Engineer: The target is a YoeB family toxin of a type II toxin-antitoxin system from Enterobacterales: MYYNFDDSEQRTRYRQNKHIEVPQAAMRKYYEWRRLVRDYGHDPKTAAKSVSDANCEKLHGVTDTYSFRITQEHRVIFVKRGNNITVLSVGGHYVRQ

The starting design is this minibinder: SDSETAEIWFRAFDEADELVERYGVDRDEMEDALLELLDRQPVTVEGAKEAAETALAIAQARRAQ

Computed backbone of the complex, before any changes:
Amino acid sequence: MYYNFDDSEQRTRYRQNKHIEVPQAAMRKYYEWRRLVRDYGHDPKTAAKSVSDANCEKLHGVTDTYSFRITQEHRVIFVKRGNNITVLSVGGHYVRQ
Amino acid sequence: SDSETAEIWFRAFDEADELVERYGVDRDEMEDALLELLDRQPVTVEGAKEAAETALAIAQARRAQ
Repeated sequence: MYYNFDDSEQRTRYRQNKHIEVPQAAMRKYYEWRRLVRDYGHDPKTAAKSVSDANCEKLHGVTDTYSFRITQEHRVIFVKRGNNITVLSVGGHYVRQ
Repeated sequence: SDSETAEIWFRAFDEADELVERYGVDRDEMEDALLELLDRQPVTVEGAKEAAETALAIAQARRAQ
């Protein structure tokens, strides 16, 4: 079973050249993750573990939203609702905690 | 450059998706070729479509083997 995968909002944000610096290593891993999820139908949490050894964390206070570290310093944030996956952010700042 | 990297990669992969659909080339071959190009050469925002077109040529050549 394959997902209805949408990362178009993120593409629009980067065309506006908003203030996020995203290194090539993070973008490479993002597209490796996207291939597994979008093209092979792999579970996004399993794919995050495979690509980046990352655990997906469910964000509280927002509906069906998850975050994982695509690299040590950058995250991917996505919504998963049944078969629909919407990417909200690629390359957000790393967490200092 | 890091300030444009995401835009370059999104544009290149959007074009790659269109080219895969149009020409029916193996998506994995297309994306592998594109990843190699983006890693290896400086690509501008304006050059992102050309990078995808080059990846298409590589994927087509690999299929011909």

Analyst: All structures and binding effects here are computed estimates, untested by experiment.

Engineer: Does Asp32Tyr strengthen the binder's hold on the target?

Analyst: No, predicted binding gets much weaker. Asp32, on the binder's second helix, forms a salt bridge with target Arg35. Tyrosine is bulky and neutral, and the variant has no reliable placement, which suggests the charge matters.

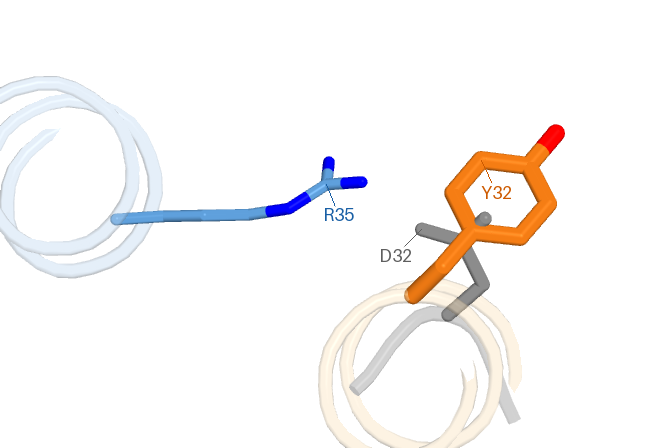
Asp32Tyr beside target Arg35, with the old side chain gray, the new one orange and target residues blue. The close-ups each come from a single predicted structure, whose polar contacts are dashed; the text follows the consensus of the predictions, so the two can differ.

Engineer: What do Phe13Leu and Asp32Glu together do to binding?

Analyst: They weaken it sharply in the prediction. Phe13, on the first helix, rests against target Tyr31. Leucine removes its ring, while glutamate lengthens the acid facing target Arg35. No clear binding arrangement emerges, and either change could be responsible.

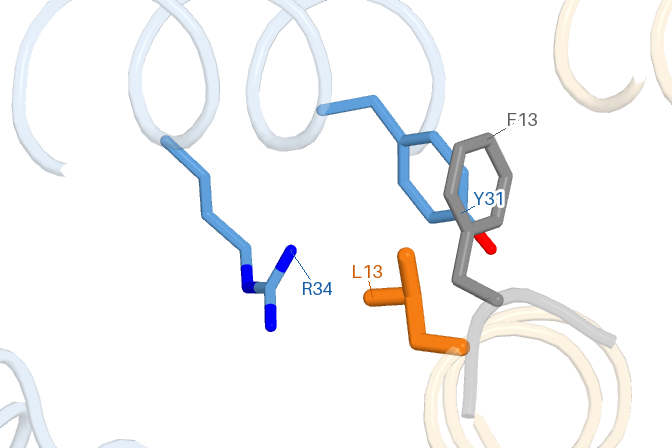
Phe13Leu with target Tyr31 and Arg34.

Engineer: What is the expected effect of Asp17Phe?

Analyst: It is expected to diminish binding greatly. Asp17, on the first helix, pairs with target Arg34 and Arg38. Phenylalanine can form neither salt bridge, which may explain why the binder's position becomes uncertain.

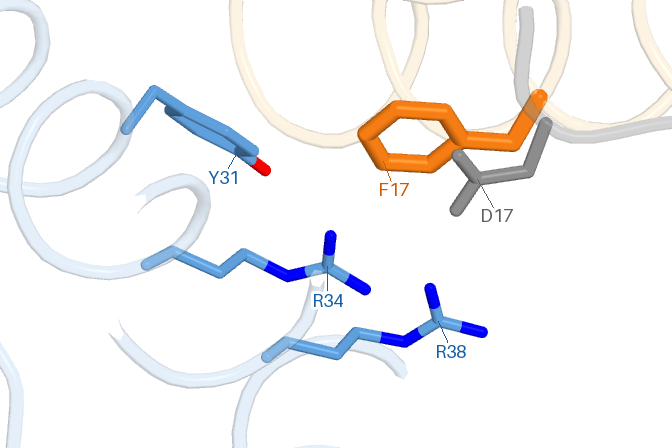
Asp17Phe with target Tyr31, Arg34 and Arg38.

Engineer: Does the Leu35Phe variant lose or gain affinity?

Analyst: It gains predicted affinity and becomes the incumbent, the design to beat and build on. Leucine, on the second helix, touches only target Arg28, whereas phenylalanine also reaches target Tyr31 and Glu32. The broader ring probably covers this surface better.

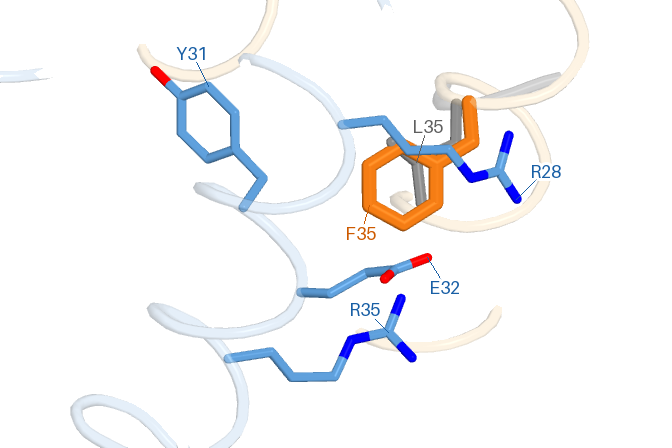
Leu35Phe with target Arg28, Tyr31, Glu32 and Arg35.

Engineer: Does binding get worse or better with Ala6Ser?

Analyst: Much worse, most likely. Ala6, early in the first helix, nestles against target Val22 and Met27. Serine instead contacts target Glu21, with a backbone hydrogen bond. In this setting, that seems poor compensation for the lost nonpolar packing.

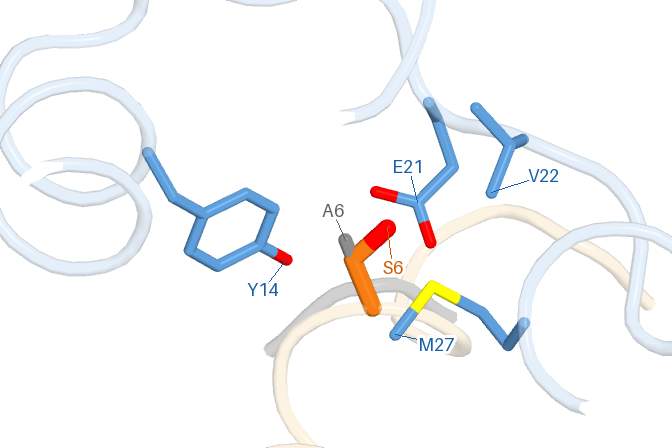
Ala6Ser with target Tyr14, Glu21, Val22 and Met27.

Engineer: Do Ala6Met, Glu31His and Leu38Trp strengthen the hold?

Analyst: No, modelled binding falls steeply, with no dependable fit. Methionine may crowd Ala6's site, and histidine gives up Glu31's salt bridges to target Arg35 and Arg38. Tryptophan adds bulk where Leu38 makes a backbone hydrogen bond with target Gln24. Their effects can't be separated.

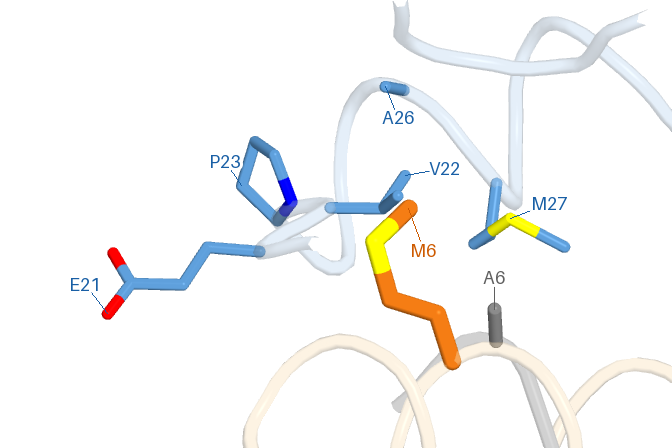
Ala6Met, laid onto the earlier design's pose, with target Glu21, Val22, Pro23 and Met27.

Engineer: What does Glu7Val do to binding?

Analyst: It weakens predicted binding. Both side chains lie against target Tyr14, so the local contacts don't explain it. Valine's low preference for helices could contribute.

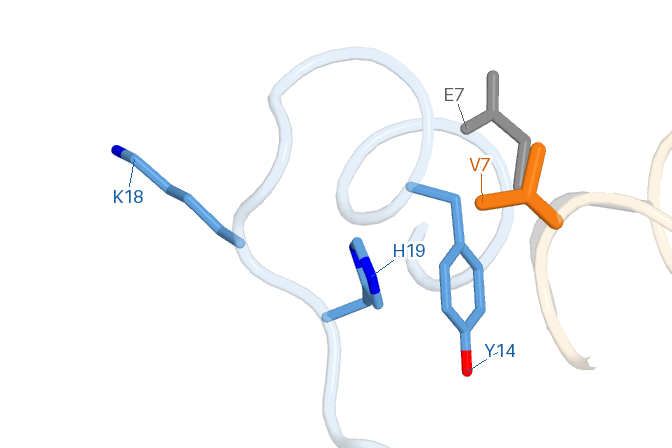
Glu7Val with target Tyr14, Lys18 and His19.

Engineer: What should I expect from Glu4Asp with Ala6Ser?

Analyst: They are expected to diminish binding. Position 4, in the loop before the first helix, has no lasting target contact with either acid. Ser6 only grazes target Ile20, Val22 and Met27, so looser packing is a plausible cause.

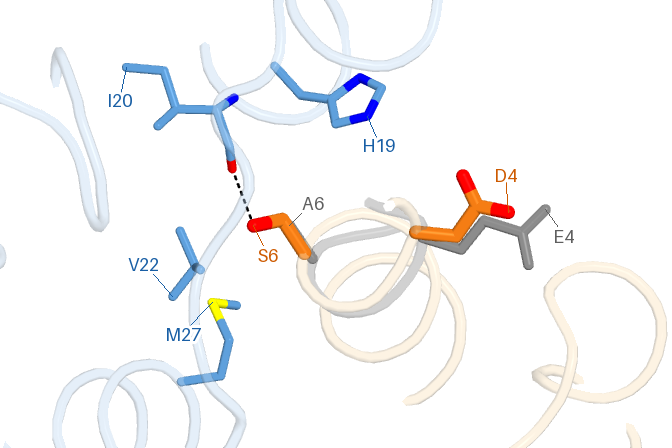
Ala6Ser and Glu4Asp with target His19, Ile20, Val22 and Met27.

Engineer: Does Asp28Glu lose or gain affinity against the incumbent?

Analyst: It loses a great deal of predicted affinity. Asp28, on the second helix, packs and pairs with target Arg35 and hydrogen-bonds to target Tyr40. Glutamate keeps only the Tyr40 bond. With the charge unchanged, the extra length apparently misplaces the carboxylate.

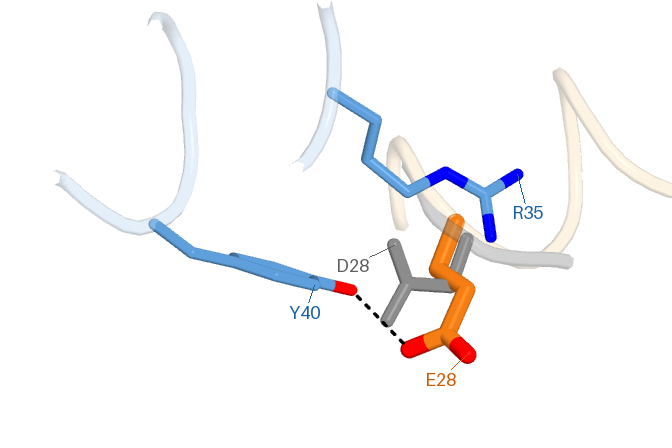
Asp28Glu with target Arg35 and Tyr40.

Engineer: Is binding worse or better with Glu4Asp, Ala6Ser and Glu7Leu together?

Analyst: Better, most likely, and this becomes the incumbent. Ser6 now packs against target Tyr14, Glu21 and Met27, and hydrogen-bonds to Glu21 and the Val22 backbone. Leu7 just brushes target Tyr14, His19 and Glu21, while Asp4 sits near Glu21's like charge.

The other two changes lost without Leu7, so leucine makes the difference in this background. Given its light contact, it may work by letting the helix settle differently.

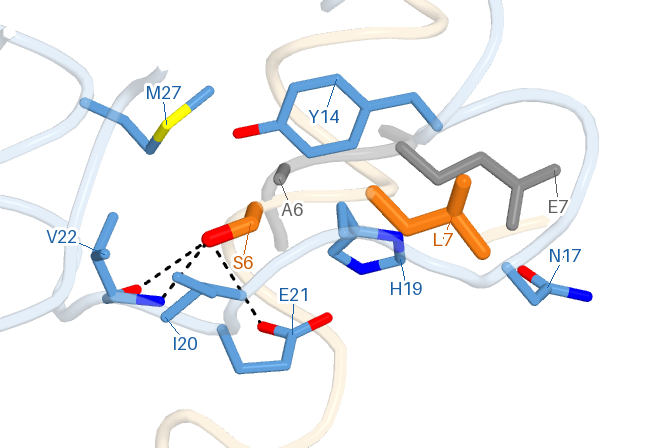
Ala6Ser and Glu7Leu with target Tyr14, His19, Glu21, Val22 and Met27.

Engineer: Do Asp17Tyr and Asp28Asn strengthen the hold?

Analyst: No, computed binding gets far weaker, and no convincing complex forms. Together they remove the charges that pair with target Arg34, Arg38 and Arg35. That is the likely problem, though neither change is isolated.

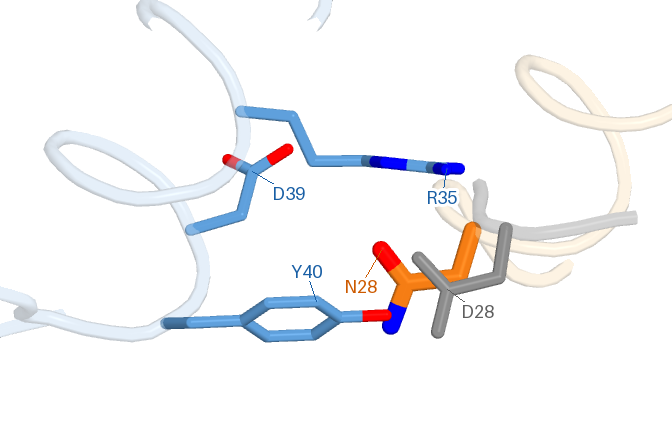
Asp28Asn with target Arg35, Asp39 and Tyr40.

Engineer: What do Trp9Phe and Phe13Arg do to binding?

Analyst: They weaken it severely in the prediction, leaving the placement unresolved. Trp9, on the first helix, spans target Gln24, Met27, Arg28 and Tyr31, and Phe13 also leans on Tyr31. Shrinking one ring and replacing the other with a positive charge probably suits this arginine-rich face badly.

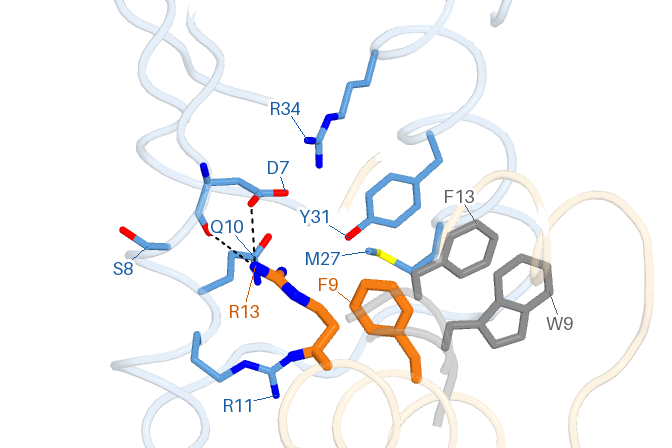
Trp9Phe and Phe13Arg with target Arg11, Met27, Tyr31 and Arg34.

Engineer: What is the expected effect of Asp4Glu with Trp9Phe?

Analyst: They are expected to diminish binding. Glu4 only skims target Glu21. Phe9 keeps target Gln24, Met27 and Tyr31 but loses Arg28, and binder Ser6 leaves target Tyr14. Reduced packing may be the cause, but either change could contribute.

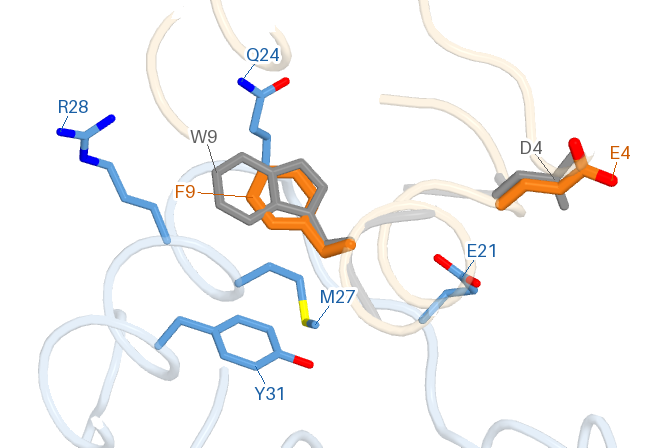
Trp9Phe and Asp4Glu with target Glu21, Gln24, Met27, Arg28 and Tyr31.

Engineer: Does the variant with Phe13Pro and Glu31Thr lose or gain affinity?

Analyst: It loses predicted affinity heavily and has no trustworthy docking position. Proline removes the ring against target Tyr31 and may disrupt the middle of the helix. Threonine can't reproduce Glu31's salt bridges to target Arg34, Arg35 and Arg38.

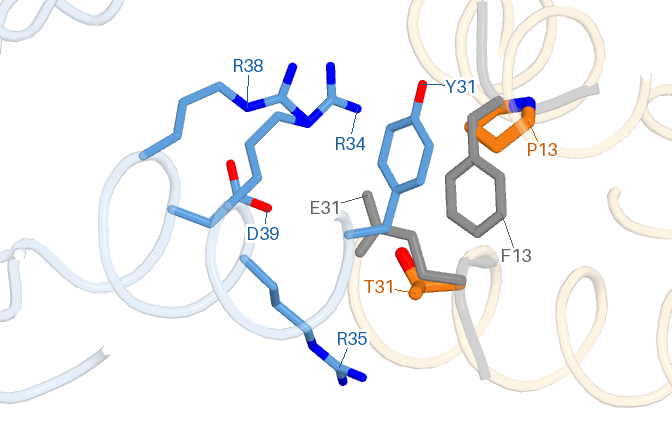
Glu31Thr and Phe13Pro with target Tyr31, Arg34, Arg35, Arg38 and Asp39.

Engineer: Does binding get worse or better with Thr5Pro and Glu31Gln?

Analyst: Much better, most likely, making this the incumbent. Thr5 touches target Gln24 and makes a backbone hydrogen bond with Glu21. Proline drops that bond but packs against target Pro23 as well as Gln24, and it is usually well tolerated at a helix's start.

Gln31 gives up the salt bridges, packs on target Arg35 and hydrogen-bonds to target Asp39, whose charge matched the old glutamate's. Relieving that repulsion may help, but the credit belongs to the pair.

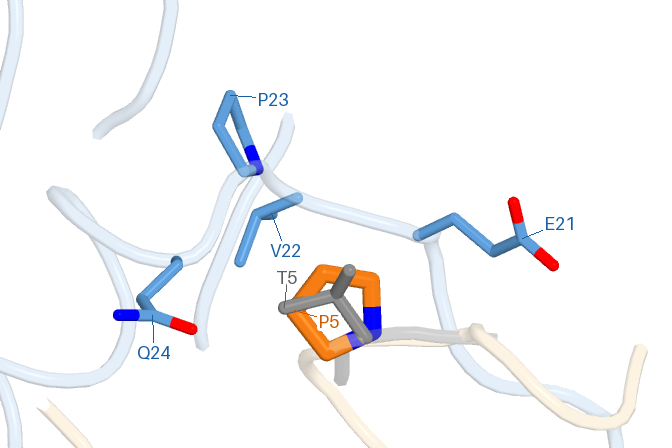
Thr5Pro with target Glu21, Val22, Pro23 and Gln24.

Engineer: Do Leu7Asp, Trp9Phe and Phe35Tyr strengthen the hold?

Analyst: No, predicted binding gets much weaker. Leu7 now packs against target Tyr14 and His19, but aspartate keeps only His19. Tyr35 retains target Arg28 and trades packing on Tyr31 and Glu32 for a hydrogen bond to Glu32's backbone. Phe9 keeps all of tryptophan's partners here, so lost packing at the other sites is a plausible cause.

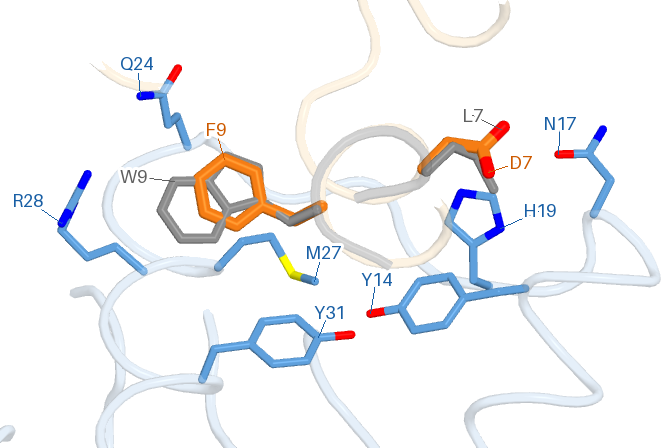
Trp9Phe and Leu7Asp with target Tyr14, His19, Gln24, Met27, Arg28 and Tyr31.

Engineer: What do Asp17Asn and Phe35Ile do to binding?

Analyst: They weaken modelled binding greatly. Asn17 offers a hydrogen bond to target Arg38 in place of salt bridges to Arg34 and Arg38. Ile35 scarcely reaches target Arg28 and misses Tyr31 and Glu32. Both losses may count.

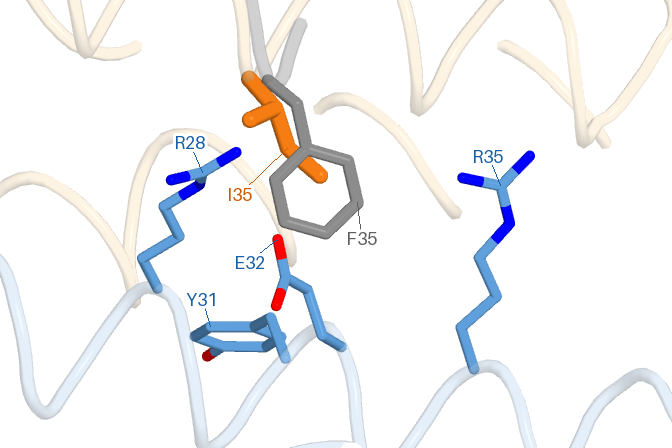
Phe35Ile with target Arg28, Tyr31, Glu32 and Arg35.

Engineer: What should I expect from Phe10Leu, Asp32Arg and Phe35Pro?

Analyst: They are expected to diminish binding sharply. Phe10, on the first helix, covers target Arg11, Tyr14 and Arg15, whereas leucine meets Gln10 and Tyr14. Binder Arg32 turns the salt bridge with target Arg35 into a meeting of like charges. Pro35 loses steady contact and may bend its helix.

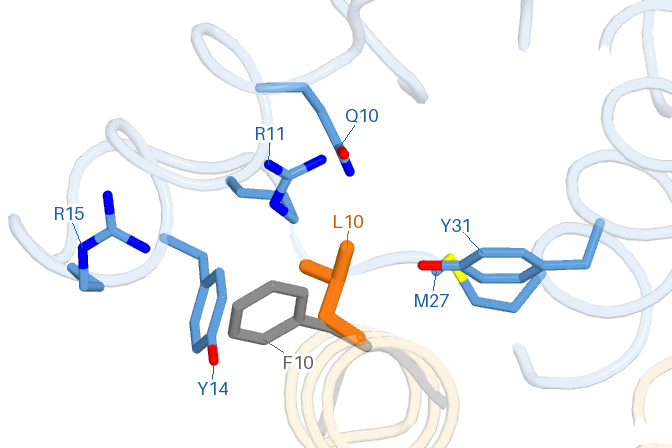
Phe10Leu with target Gln10, Arg11, Tyr14 and Arg15.

Engineer: Does Asp17Gln lose or gain affinity against the incumbent?

Analyst: It loses predicted affinity. Glutamine hydrogen-bonds to target Arg38 but forms no salt bridge with it or Arg34. Every neutral replacement here appears in a losing variant, suggesting that polarity can't stand in for charge.

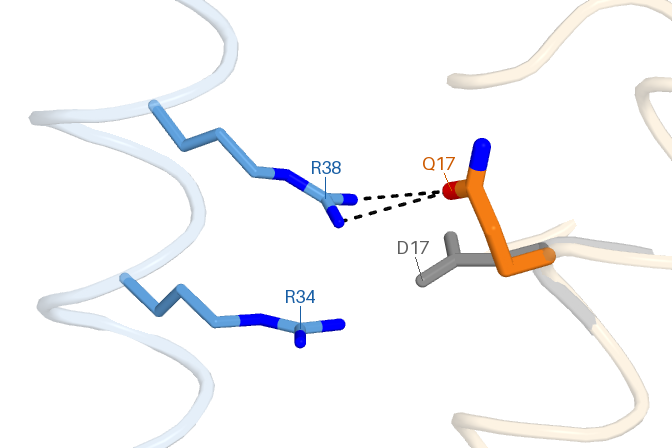
Asp17Gln with target Arg34 and Arg38.

Engineer: Which design comes out best overall?

Analyst: The one carrying Glu4Asp, Thr5Pro, Ala6Ser, Glu7Leu, Glu31Gln and Leu35Phe. It is predicted to bind far better than the start, with a confidently modelled interface. Its sequence is: SDSDPSLIWFRAFDEADELVERYGVDRDEMQDALFELLDRQPVTVEGAKEAAETALAIAQARRAQ

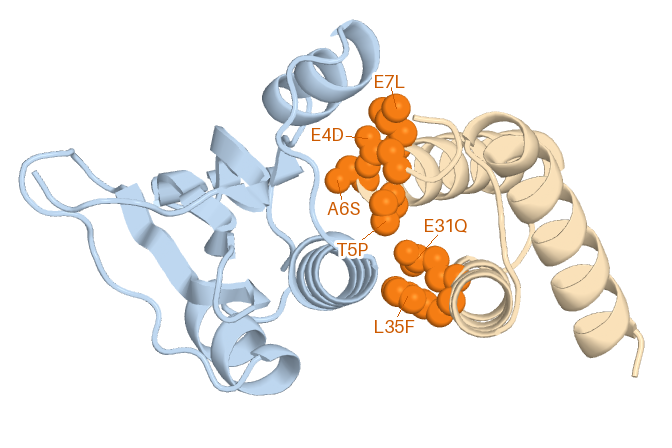
The final complex, with the target pale blue, the binder pale orange and side chains that differ from the start as orange spheres.

Engineer: What does this target want from a binder?

Analyst: The predictions favor aspartates at binder positions 17, 28 and 32, facing target Arg34, Arg35 and Arg38. Length matters too, at least at 28. At binder position 31, close to target Asp39, neutral glutamine is favored in combination with Pro5.

They also favor aromatic packing: binder Trp9, Phe13 and Phe35 around target Tyr31, and Phe10 against target Tyr14. The evidence is clearest for Phe35, since the others change only in combinations. Near the binder's N-terminus, Asp4, Ser6 and Leu7 are favored as a set, although Ser6 alone is not.

The predictions argue against removing or reversing those arginine-facing charges, shrinking the rings, or placing proline mid-helix.